Q: What surface does this antibody Fv cover on its target, a transposase from Caldisphaera?

The target sequence is MEKVSEILNSNLEWSDVERFLYYRPYHYHVLIKKTNIGHPKESGYKRSYGEYNGEKYDWRKTLIDGSCAHVREYDTYYIVHRDRVNPDDNLIKHIALDSLKSLPKILPFIIPILLLRYNYKLVKKKRLRRSIK

The starting Fv is VH: QVQLQQPGAELVKPGASVRLSCKASGYTFTRYNVYWVRQRPGQGLQSIGGINTRDDKTNFNERFKTKATLTVDKSSSIAYLQLNSLTSEDSAVYYCTRNGLVFIEYYEQYWGQGTLVTVSA VL: DIQMTQTTSSLSASLGDRVTISCRASQDIVVLLNWYQQKPDGTVKLLIYYANRLHSGVSSRFSGSGSGTDYSLTIKNLEQEDIATYFCQQDYSNVWTFGGGTKLEIK

Predicted starting complex, target first:
């Protein structure tokens, strides 16, 4: 089972979970019970296959900033995290930016790009935190 | 101050129905599920079911699927448990409880004081 | 419904002892397990949530551990006020279920 960073135990909408994850590092995993949240399909998520086995229901949604909310569906709960890139939009870029197994092979080519994007996203997240507060 | 207020006692006849109330105050009612738990004299804790107070979805423990109905009145912040076709086996204390909050505050679960239901022939 | 089994229904111990109460789930509950204390007067209090997290205001003499199907509650330096019945409860499924309880008594 995936390591869980946080358990959300309030009645939430998917927009609340997306805002929570936006404030956290990429790949920060949260668990939320199905008794506390509606189905992701009703909130704009599309059915997708998981990276590791393709047997579980995965749901993905590309967010406004181009990042991806990734939902893995279990029997009574979801585990949710945010990826930099939706693999349904660009698989190679997703592997390059979100997959640690592939990083050593491509890291020298993407580091300058990641540094530029990180600085841009950091400034944008600072402004978003102020408006939410 | 978070409170779940329940009436102290209900006396009912076999075969009748009763509706137990749980009045919530001190928090945003629709943010937390309400769960119902009973305890018969000398017995352990027995879960009845729960309700999502935002969307009214209910889930019941198997034994109570035909015995119990859960509803909420969002405007009054009251959760209701209705029990049908009562028998002496239903004589118990019935508690309402609110699930805890994890990501904003310390986890704090709250319980009502319970309603003693006596089913008397 | 997920069955929660506490095989020890009664446990005798002396003041100052360290006691451990066990709980087994009929399936993996992913550390979504709570521990409760019920005093002889009937008062029910949450002690531990999500296997090992101490509830607000609960003594650090209480601790929880476990994963998968096997969980335990440990009480260090047993005190008179710890005499109670202890229940485990799973929060994994859409409904709660409780263990049968373990009554802690003084020798």
């Amino acid at each position: 089972m995936e390591k869980v960073s946080e358990i959300l135990n309030s009645n939430l909408e998917w927009s609340d979970v997306e805002r929570f994850l936006y404030y956290r590092p990429y790949h920060y995993h949260v668990l939320i019970k199905k008794t506390n949240i509606g189905h992701p399909k009703e909130s704009g998520y599309k059915r997708s296959y998981g990276e590791y086995n393709g047997e579980k229901y995965d749901w993905r949604k590309t967010l406004i900033d181009g990042s991806c909310a990734h939902v893995r569906e279990y029997d009574t709960y979801y585990i949710v995290h945010r990826d930099r890139v939706n693999p349904d939009d660009n698989l190679i870029k997703h592997i390059a930016l979100d997959s640690l197994k592939s990083l050593p092979k491509i890291l020298p080519f993407i580091i300058p790009i990641l540094l530029l994007r990180y600085n841009y996203k950091l400034v944008k997240k600072k402004r978003l935190r102020r408006s939410i507060k | 101050q978070v409170q779940l207020q329940q009436p102290g006692a209900e006396l009912v006849k076999p075969g009748a129905s009763v509706r137990l109330s749980c009045k919530a105050s001190g928090y945003t009612f629709t943010r937390y599920n309400v769960y119902w738990v009973r305890q018969r004299p000398g017995q352990g804790l027995q879960s009845i079911g729960g309700i999502n107070t935002r969307d009214d979805k209910t889930n019941f423990n198997e034994r109570f699927k035909t015995k119990a109905t859960l509803t909420v009145d969002k405007s009054s912040s009251i959760a209701y448990l209705q029990l049908n076709s009562l028998t002496s086996e239903d004589s118990a204390v019935y508690y309402c409880t609110r699930n805890g909050l994890v990501f904003i505050e310390y986890y704090e679960q709250y319980w009502g004081q319970g309603t003693l239901v006596t089913v008397s022939a | 419904d997920i069955q929660m089994t506490q095989t020890t229904s009664s446990l005798s111990a002396s003041l100052g002892d360290r006691v451990t109460i066990s709980c087994r789930a009929s399936q993996d509950i992913v550390v979504l397990l709570n521990w409760y204390q019920q005093k002889p007067d009937g008062t029910v209090k949450l002690l531990i949530y999500y296997a090992n997290r101490l509830h607000s205001g609960v003594s650090s003499r209480f601790s929880g551990s476990g994963s998968g199907t096997d969980y335990s509650l440990t009480i260090k330096n047993l005190e008179q006020e710890d005499i109670a019945t202890y229940f485990c409860q799973q929060d994994y499924s859409n409904v709660w279920t409780f263990g049968g309880g373990t009554k802690l008594e003084i020798k």

A: It covers a strand and loop near the target's N-terminus, from I7 to E13, plus patches around K33 to T35 and T76 to Y77. Numbering runs sequentially along each chain, not by an antibody scheme. All structures and effects on binding here are computed, not measured. Each design is built on the template, the best so far, and compared with it.

Q: Heavy-chain G100, in CDR-H3, hydrogen-bonds through its backbone to target N9. Is G100I worth synthesizing for tighter binding?

A: No, it is predicted to bind worse. I100 makes no lasting contact and heavy-chain N99 loses a bond to N9, though heavy-chain N33 gains one to target N36. A bulky, branched side chain may suit this loop position poorly.

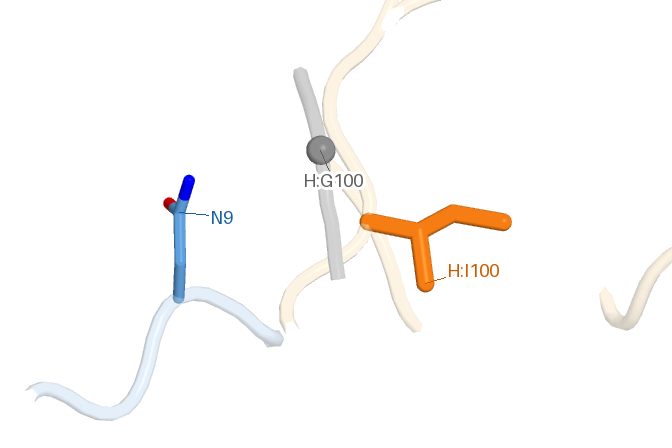
Heavy-chain G100I near target N9, with the old side chain gray, the new one orange and target residues blue. In every panel, a dashed line is a polar contact in that particular model; a bond that most other predictions lack is treated as absent in the text.

Q: Heavy-chain Y35 in CDR-H1 grazes target T35, and L101 in CDR-H3 grazes S10. Should I worry about Y35G+L101I?

A: Yes, binding is predicted to worsen greatly. No reliable pose emerges. Such light contacts don't explain that, though removing the tyrosine ring might undermine the binder's own packing.

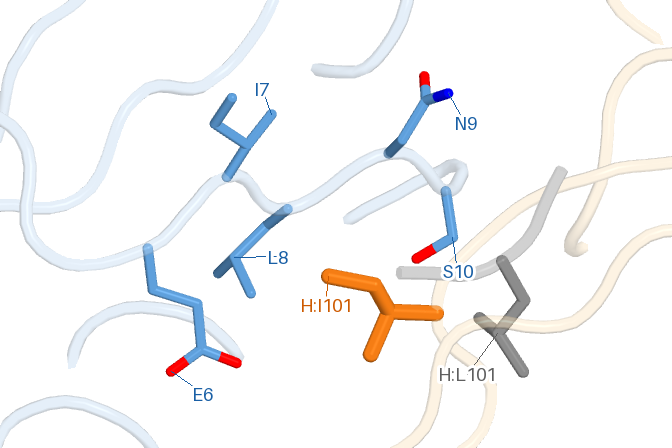
Heavy-chain L101I beside target E6 through S10.

Q: Heavy-chain R31, in CDR-H1, bonds backbone to backbone with target N11, while L101 brushes S10. Could R31K+L101G boost binding?

A: Yes, a boost is predicted, and this becomes the template. K31 keeps the backbone bond, G101 lies lightly against N9 and S10, and heavy-chain N99 loses a bond to N9. The contacts show no obvious gain, but glycine may let the loop settle more comfortably.

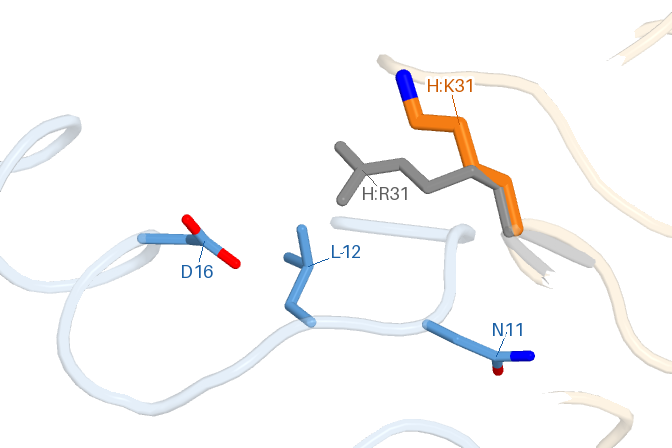
Heavy-chain R31K with target N11, L12 and D16.

Q: Heavy-chain K31 holds that bond, G100 and G101 skim target N9, and E105 sits near the like-charged target E6. Is binding worse or better with K31R+G100I+G101L+E105Q?

A: Much worse, by prediction. R31 keeps the bond and rests on S10, I100 bonds to N9 through its backbone, L101 makes only light contact, and Q105 has no steady partner. The contacts don't explain the drop; filling both glycine positions may strain CDR-H3.

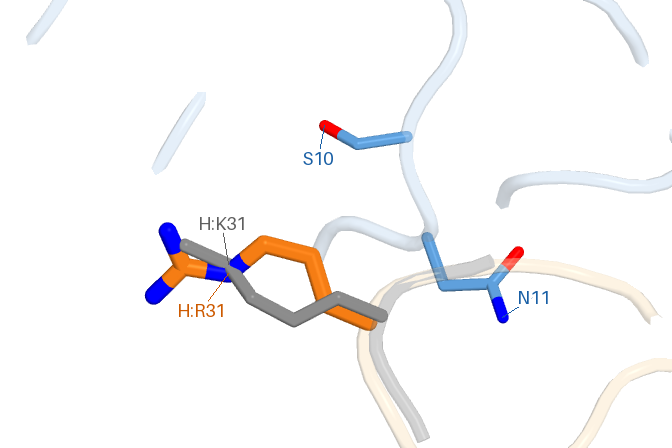
Heavy-chain K31R with target S10 and N11.

Q: Light-chain Y92, in CDR-L3, lies against target T76 and Y77, with a backbone bond to T76. Is binding gained or reduced with Y92R?

A: Gained, in the prediction, so Y92R joins the template. Arginine keeps the backbone bond and the Y77 packing and adds a salt bridge to target D75, while light-chain L32 picks up target L31. The likely advantage is a long side chain that can both line the ring and reach the acid.

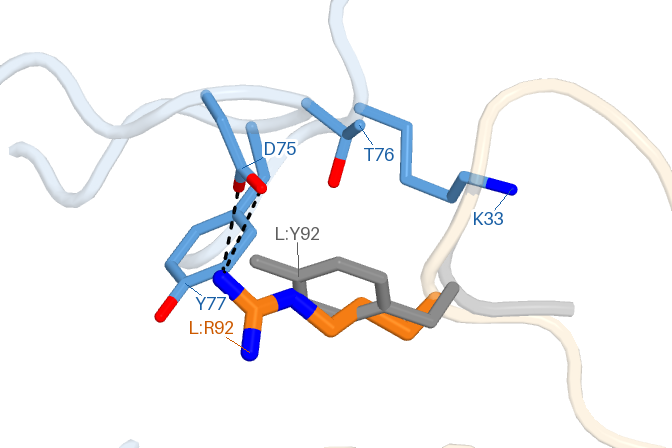
Light-chain Y92R among target K33, D75, T76 and Y77.

Q: Heavy-chain K31 meets target N11 through its backbone. Following K31G, how does the binder compare with the template?

A: It is expected to bind comparably, and K31 stays. Glycine makes the same backbone bond, which suggests the side chain contributes little in this template.

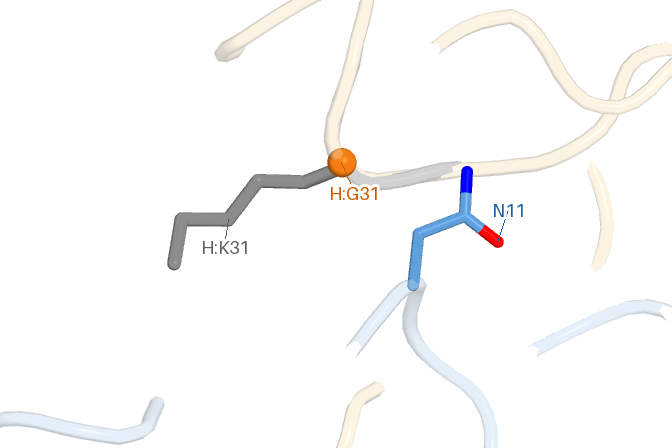
Heavy-chain K31G by target N11, with the old binder laid onto the new pose.

Q: Heavy-chain G101 just brushes target N9. Is G101L worth making?

A: No, predicted binding is worse. Leucine only grazes S10, apparently adding bulk without useful packing. This lone reversal suggests glycine contributed to the gain from R31K+L101G.

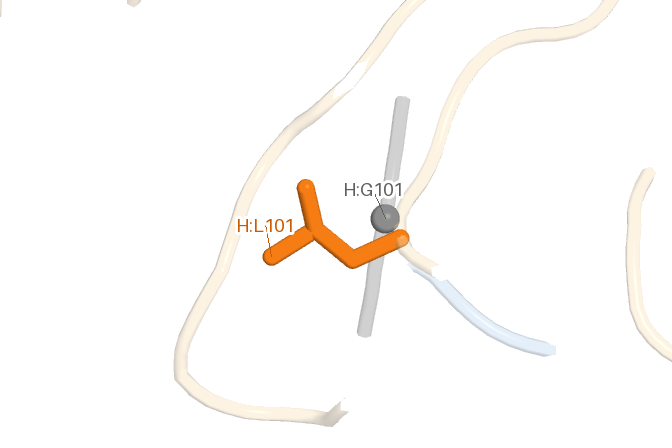
Heavy-chain G101L, with no target residue close enough to be drawn.

Q: Heavy-chain Y32 in CDR-H1 rests on target S10, and N52 in CDR-H2 hydrogen-bonds to N11 and the T35 backbone. Is Y32Q+N52S cause for concern?

A: No, it is predicted to enhance binding, and both substitutions are carried forward. Q32 and S52 touch the target only lightly, but heavy-chain K31 and T53 gain bonds to N11. Heavy-chain R54 trades its links to target L12 and E13 for a bond to the I37 backbone. Smaller side chains may let the loops reseat around N11, though neither substitution can be credited alone.

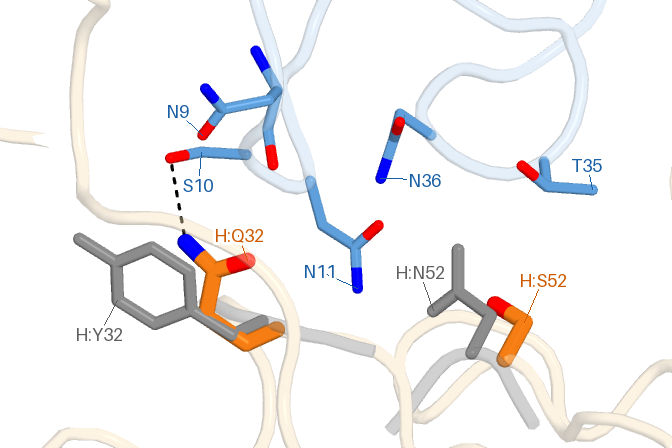
Heavy-chain Y32Q+N52S with target N9, S10, N11, T35 and N36.

Q: Heavy-chain R54 now lies along target N11 and I37, bonding to the latter's backbone. Light-chain L32, in CDR-L1, contacts target I7 and L31. Could heavy-chain R54S + light-chain L32F strengthen binding?

A: No, a large reduction is predicted, with no dependable pose. Serine probably lacks arginine's reach, and phenylalanine may crowd the leucine's niche; either could be responsible.

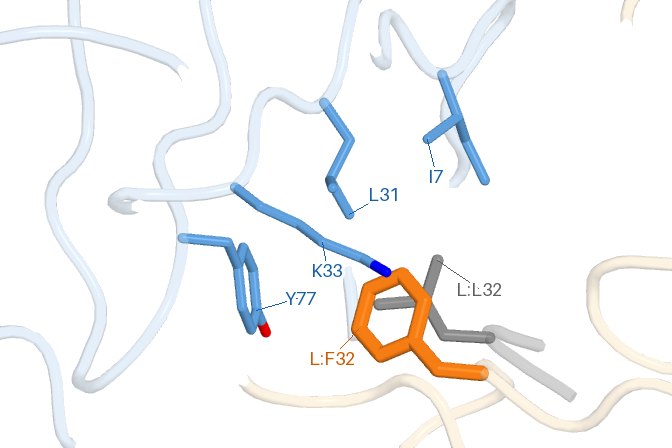
Light-chain L32F among target I7, L31, K33 and Y77.

Q: From those same contacts, does heavy-chain R54I + light-chain L32F make binding worse or better?

A: Far worse, the prediction says, and again the pose is uncertain. Isoleucine is hydrophobic but has no side-chain donor for the I37 backbone. Since both designs carry L32F, its share remains unknown.

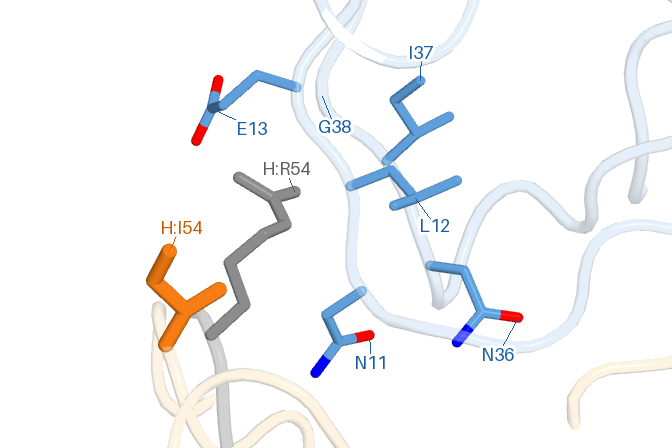
Heavy-chain R54I laid onto the earlier pose, near target N11 to E13 and N36 to G38.

Q: Is binding gained or reduced with heavy-chain R54E alone, at that spot between target N11 and I37?

A: Sharply reduced, as computed, with no convincing pose. Glutamate cannot donate arginine's hydrogen bond and may be repelled by nearby target E13. Replacing R54 can therefore be enough to cause a large loss.

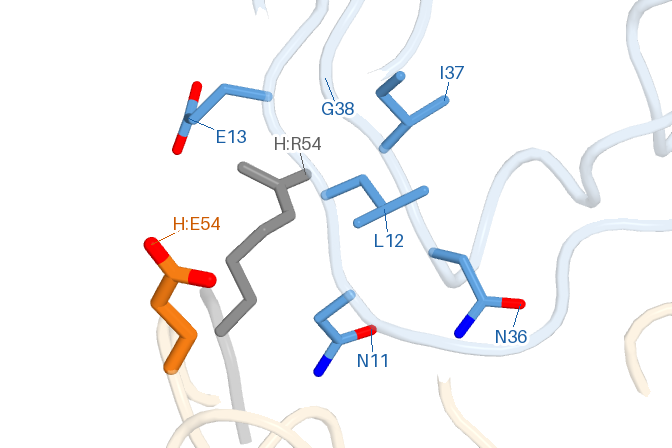
Heavy-chain R54E laid onto the earlier pose, near target N11 to E13 and N36 to G38.

Q: Heavy-chain F29 in CDR-H1, heavy-chain N99 and Q109 in CDR-H3, and light-chain V31 in CDR-L1 have no steady target contacts. How does heavy-chain F29P+N99Q+Q109E + light-chain V31N compare with the template?

A: It is predicted to bind better and becomes the template. Of the four, only Q99 reaches the target, grazing N9. CDR-H3 rearranges, however: I104 leaves target E6 for L12 and D16, F103 gives up L12 and F20, and Y107 settles on I7. The benefit is probably indirect, through loop shape, and cannot be assigned to one substitution.

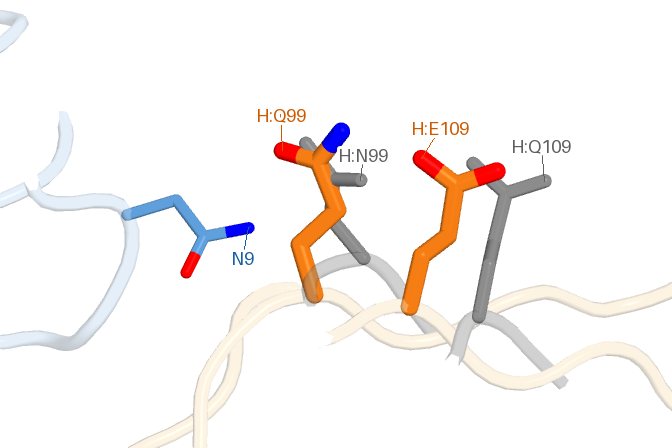
Heavy-chain N99Q and Q109E, with target N9.

Q: Heavy-chain K31 now has a salt bridge to target D16 besides its N11 bond, and G100 skims N9 and S10. Is K31R+G100I worth synthesizing?

A: No, it is predicted to bind far worse. The pose shifts: R31 rests on N11 and pairs with E13, while I100 has no stable contact. Despite some new contacts elsewhere, heavy-chain N33 and R54 lose N11, and I104 loses L12. G100I is the likelier culprit, having also hurt alone.

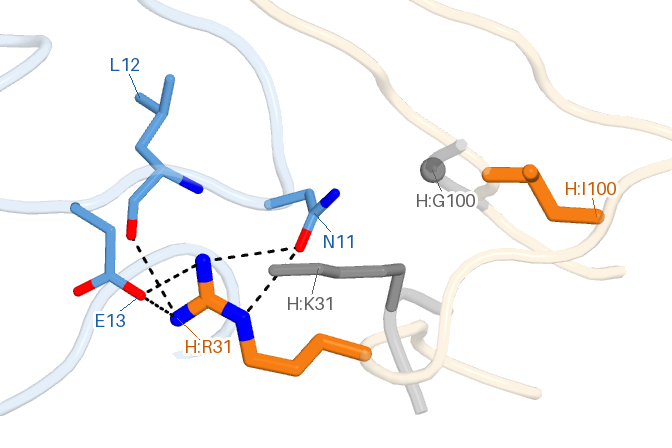
Heavy-chain K31R+G100I near target N11, L12 and E13, with the old binder laid onto the new pose.

Q: Heavy-chain S52 now bonds to the target T35 backbone, and G101 uses its own backbone to bond to S10. Should S52N+G101S worry me?

A: Yes, binding is predicted to weaken. Both bonds survive and N52 adds one to N11, but heavy-chain N33 loses its own to N11. The two binder asparagines may compete for that partner, or position 101 may simply prefer glycine.

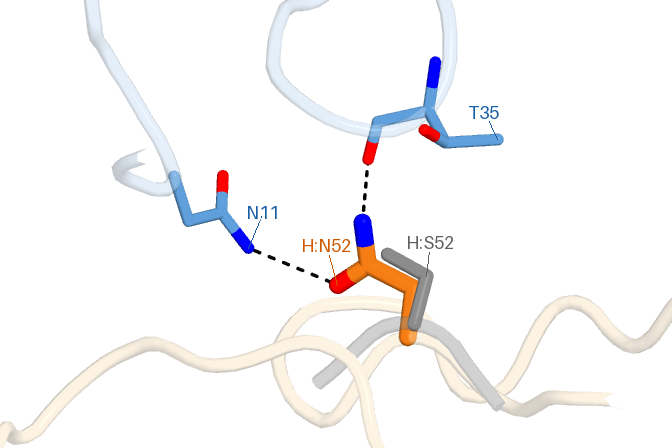
Heavy-chain S52N with target N11 and T35.

Q: Heavy-chain R54 still spans target N11 and I37, and light-chain N94, in CDR-L3, rests on T35. Could heavy-chain R54L + light-chain N94I boost binding?

A: No, predicted binding falls steeply. L54 loses steady contact, I94 merely brushes T76, heavy-chain K31 and N33 lose bonds to N11, and N33 also releases T35. This fits R54 anchoring the surrounding network, though N94I may contribute.

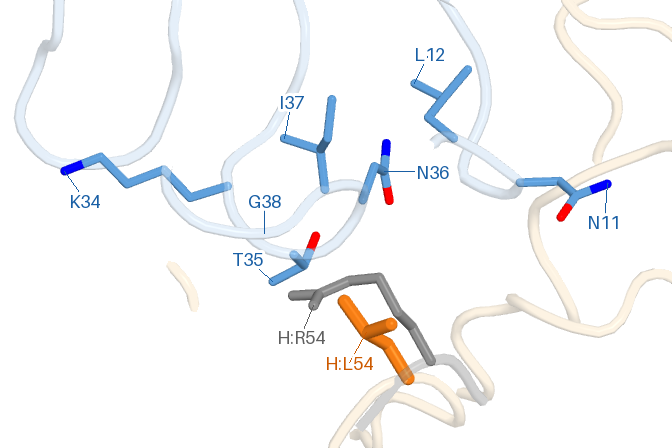
Heavy-chain R54L near target N11, L12 and K34 through G38.

Q: Heavy-chain Y35 grazes target T35, and light-chain V30, in CDR-L1, sits against M1 and Y77. Is heavy-chain Y35N + light-chain V30W worse or better?

A: Much worse, according to the prediction. N35 has no lasting contact, and W30 keeps M1 but swaps Y77 for Y74. Heavy-chain N33 loses its bonds to N11 and T35, and Y107 leaves I7. Y35 may support the loops from beneath, or tryptophan may be too large.

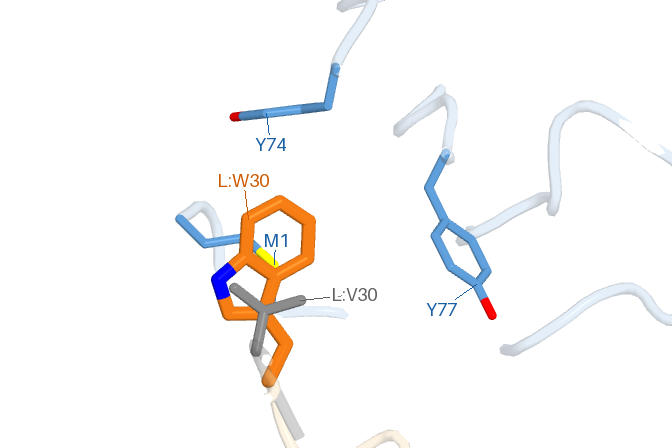
Light-chain V30W with target M1, Y74 and Y77.

Q: Which design comes out best overall?

A: The one carrying heavy-chain F29P+R31K+Y32Q+N52S+N99Q+L101G+Q109E and light-chain V31N+Y92R. It is predicted to bind far better than the start, with a confidently modelled interface.

Its sequence is VH: QVQLQQPGAELVKPGASVRLSCKASGYTPTKQNVYWVRQRPGQGLQSIGGISTRDDKTNFNERFKTKATLTVDKSSSIAYLQLNSLTSEDSAVYYCTRQGGVFIEYYEEYWGQGTLVTVSA VL: DIQMTQTTSSLSASLGDRVTISCRASQDIVNLLNWYQQKPDGTVKLLIYYANRLHSGVSSRFSGSGSGTDYSLTIKNLEQEDIATYFCQQDRSNVWTFGGGTKLEIK

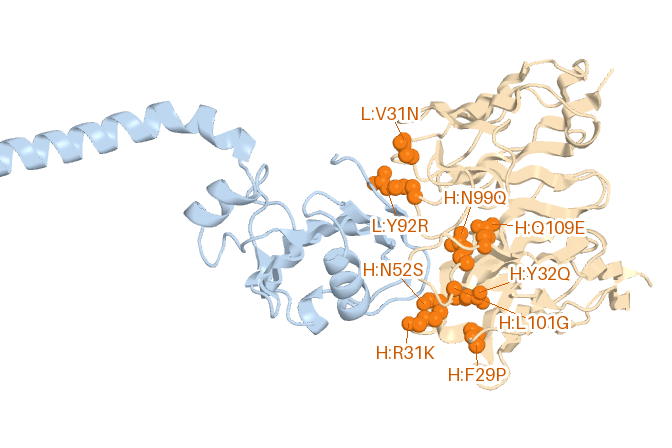
The final complex, target pale blue and binder pale orange, with side chains that differ from the start as orange spheres.

Q: What does this target want from a binder?

A: The predictions favor a polar network around target N11 and T35, supplied by the heavy-chain T30 and K31 backbones and by N33, S52 and T53, with arginine at 54 reaching the I37 backbone. In CDR-H3 they favor glycines at 100 and 101, while I104 covers target L12 and F20 and Y107 covers I7.

On the light chain, they favor opposite charges, with R92 meeting target D75 and D91 meeting K33. V30, L32 and Y50 provide hydrophobic packing across target M1, V4, I7, L31 and Y77.

They argue against replacing heavy-chain R54 or adding bulk at 100 or 101. Shrinking heavy-chain Y35 and enlarging light-chain V30 or L32 also look risky, though those substitutions appear only in combinations.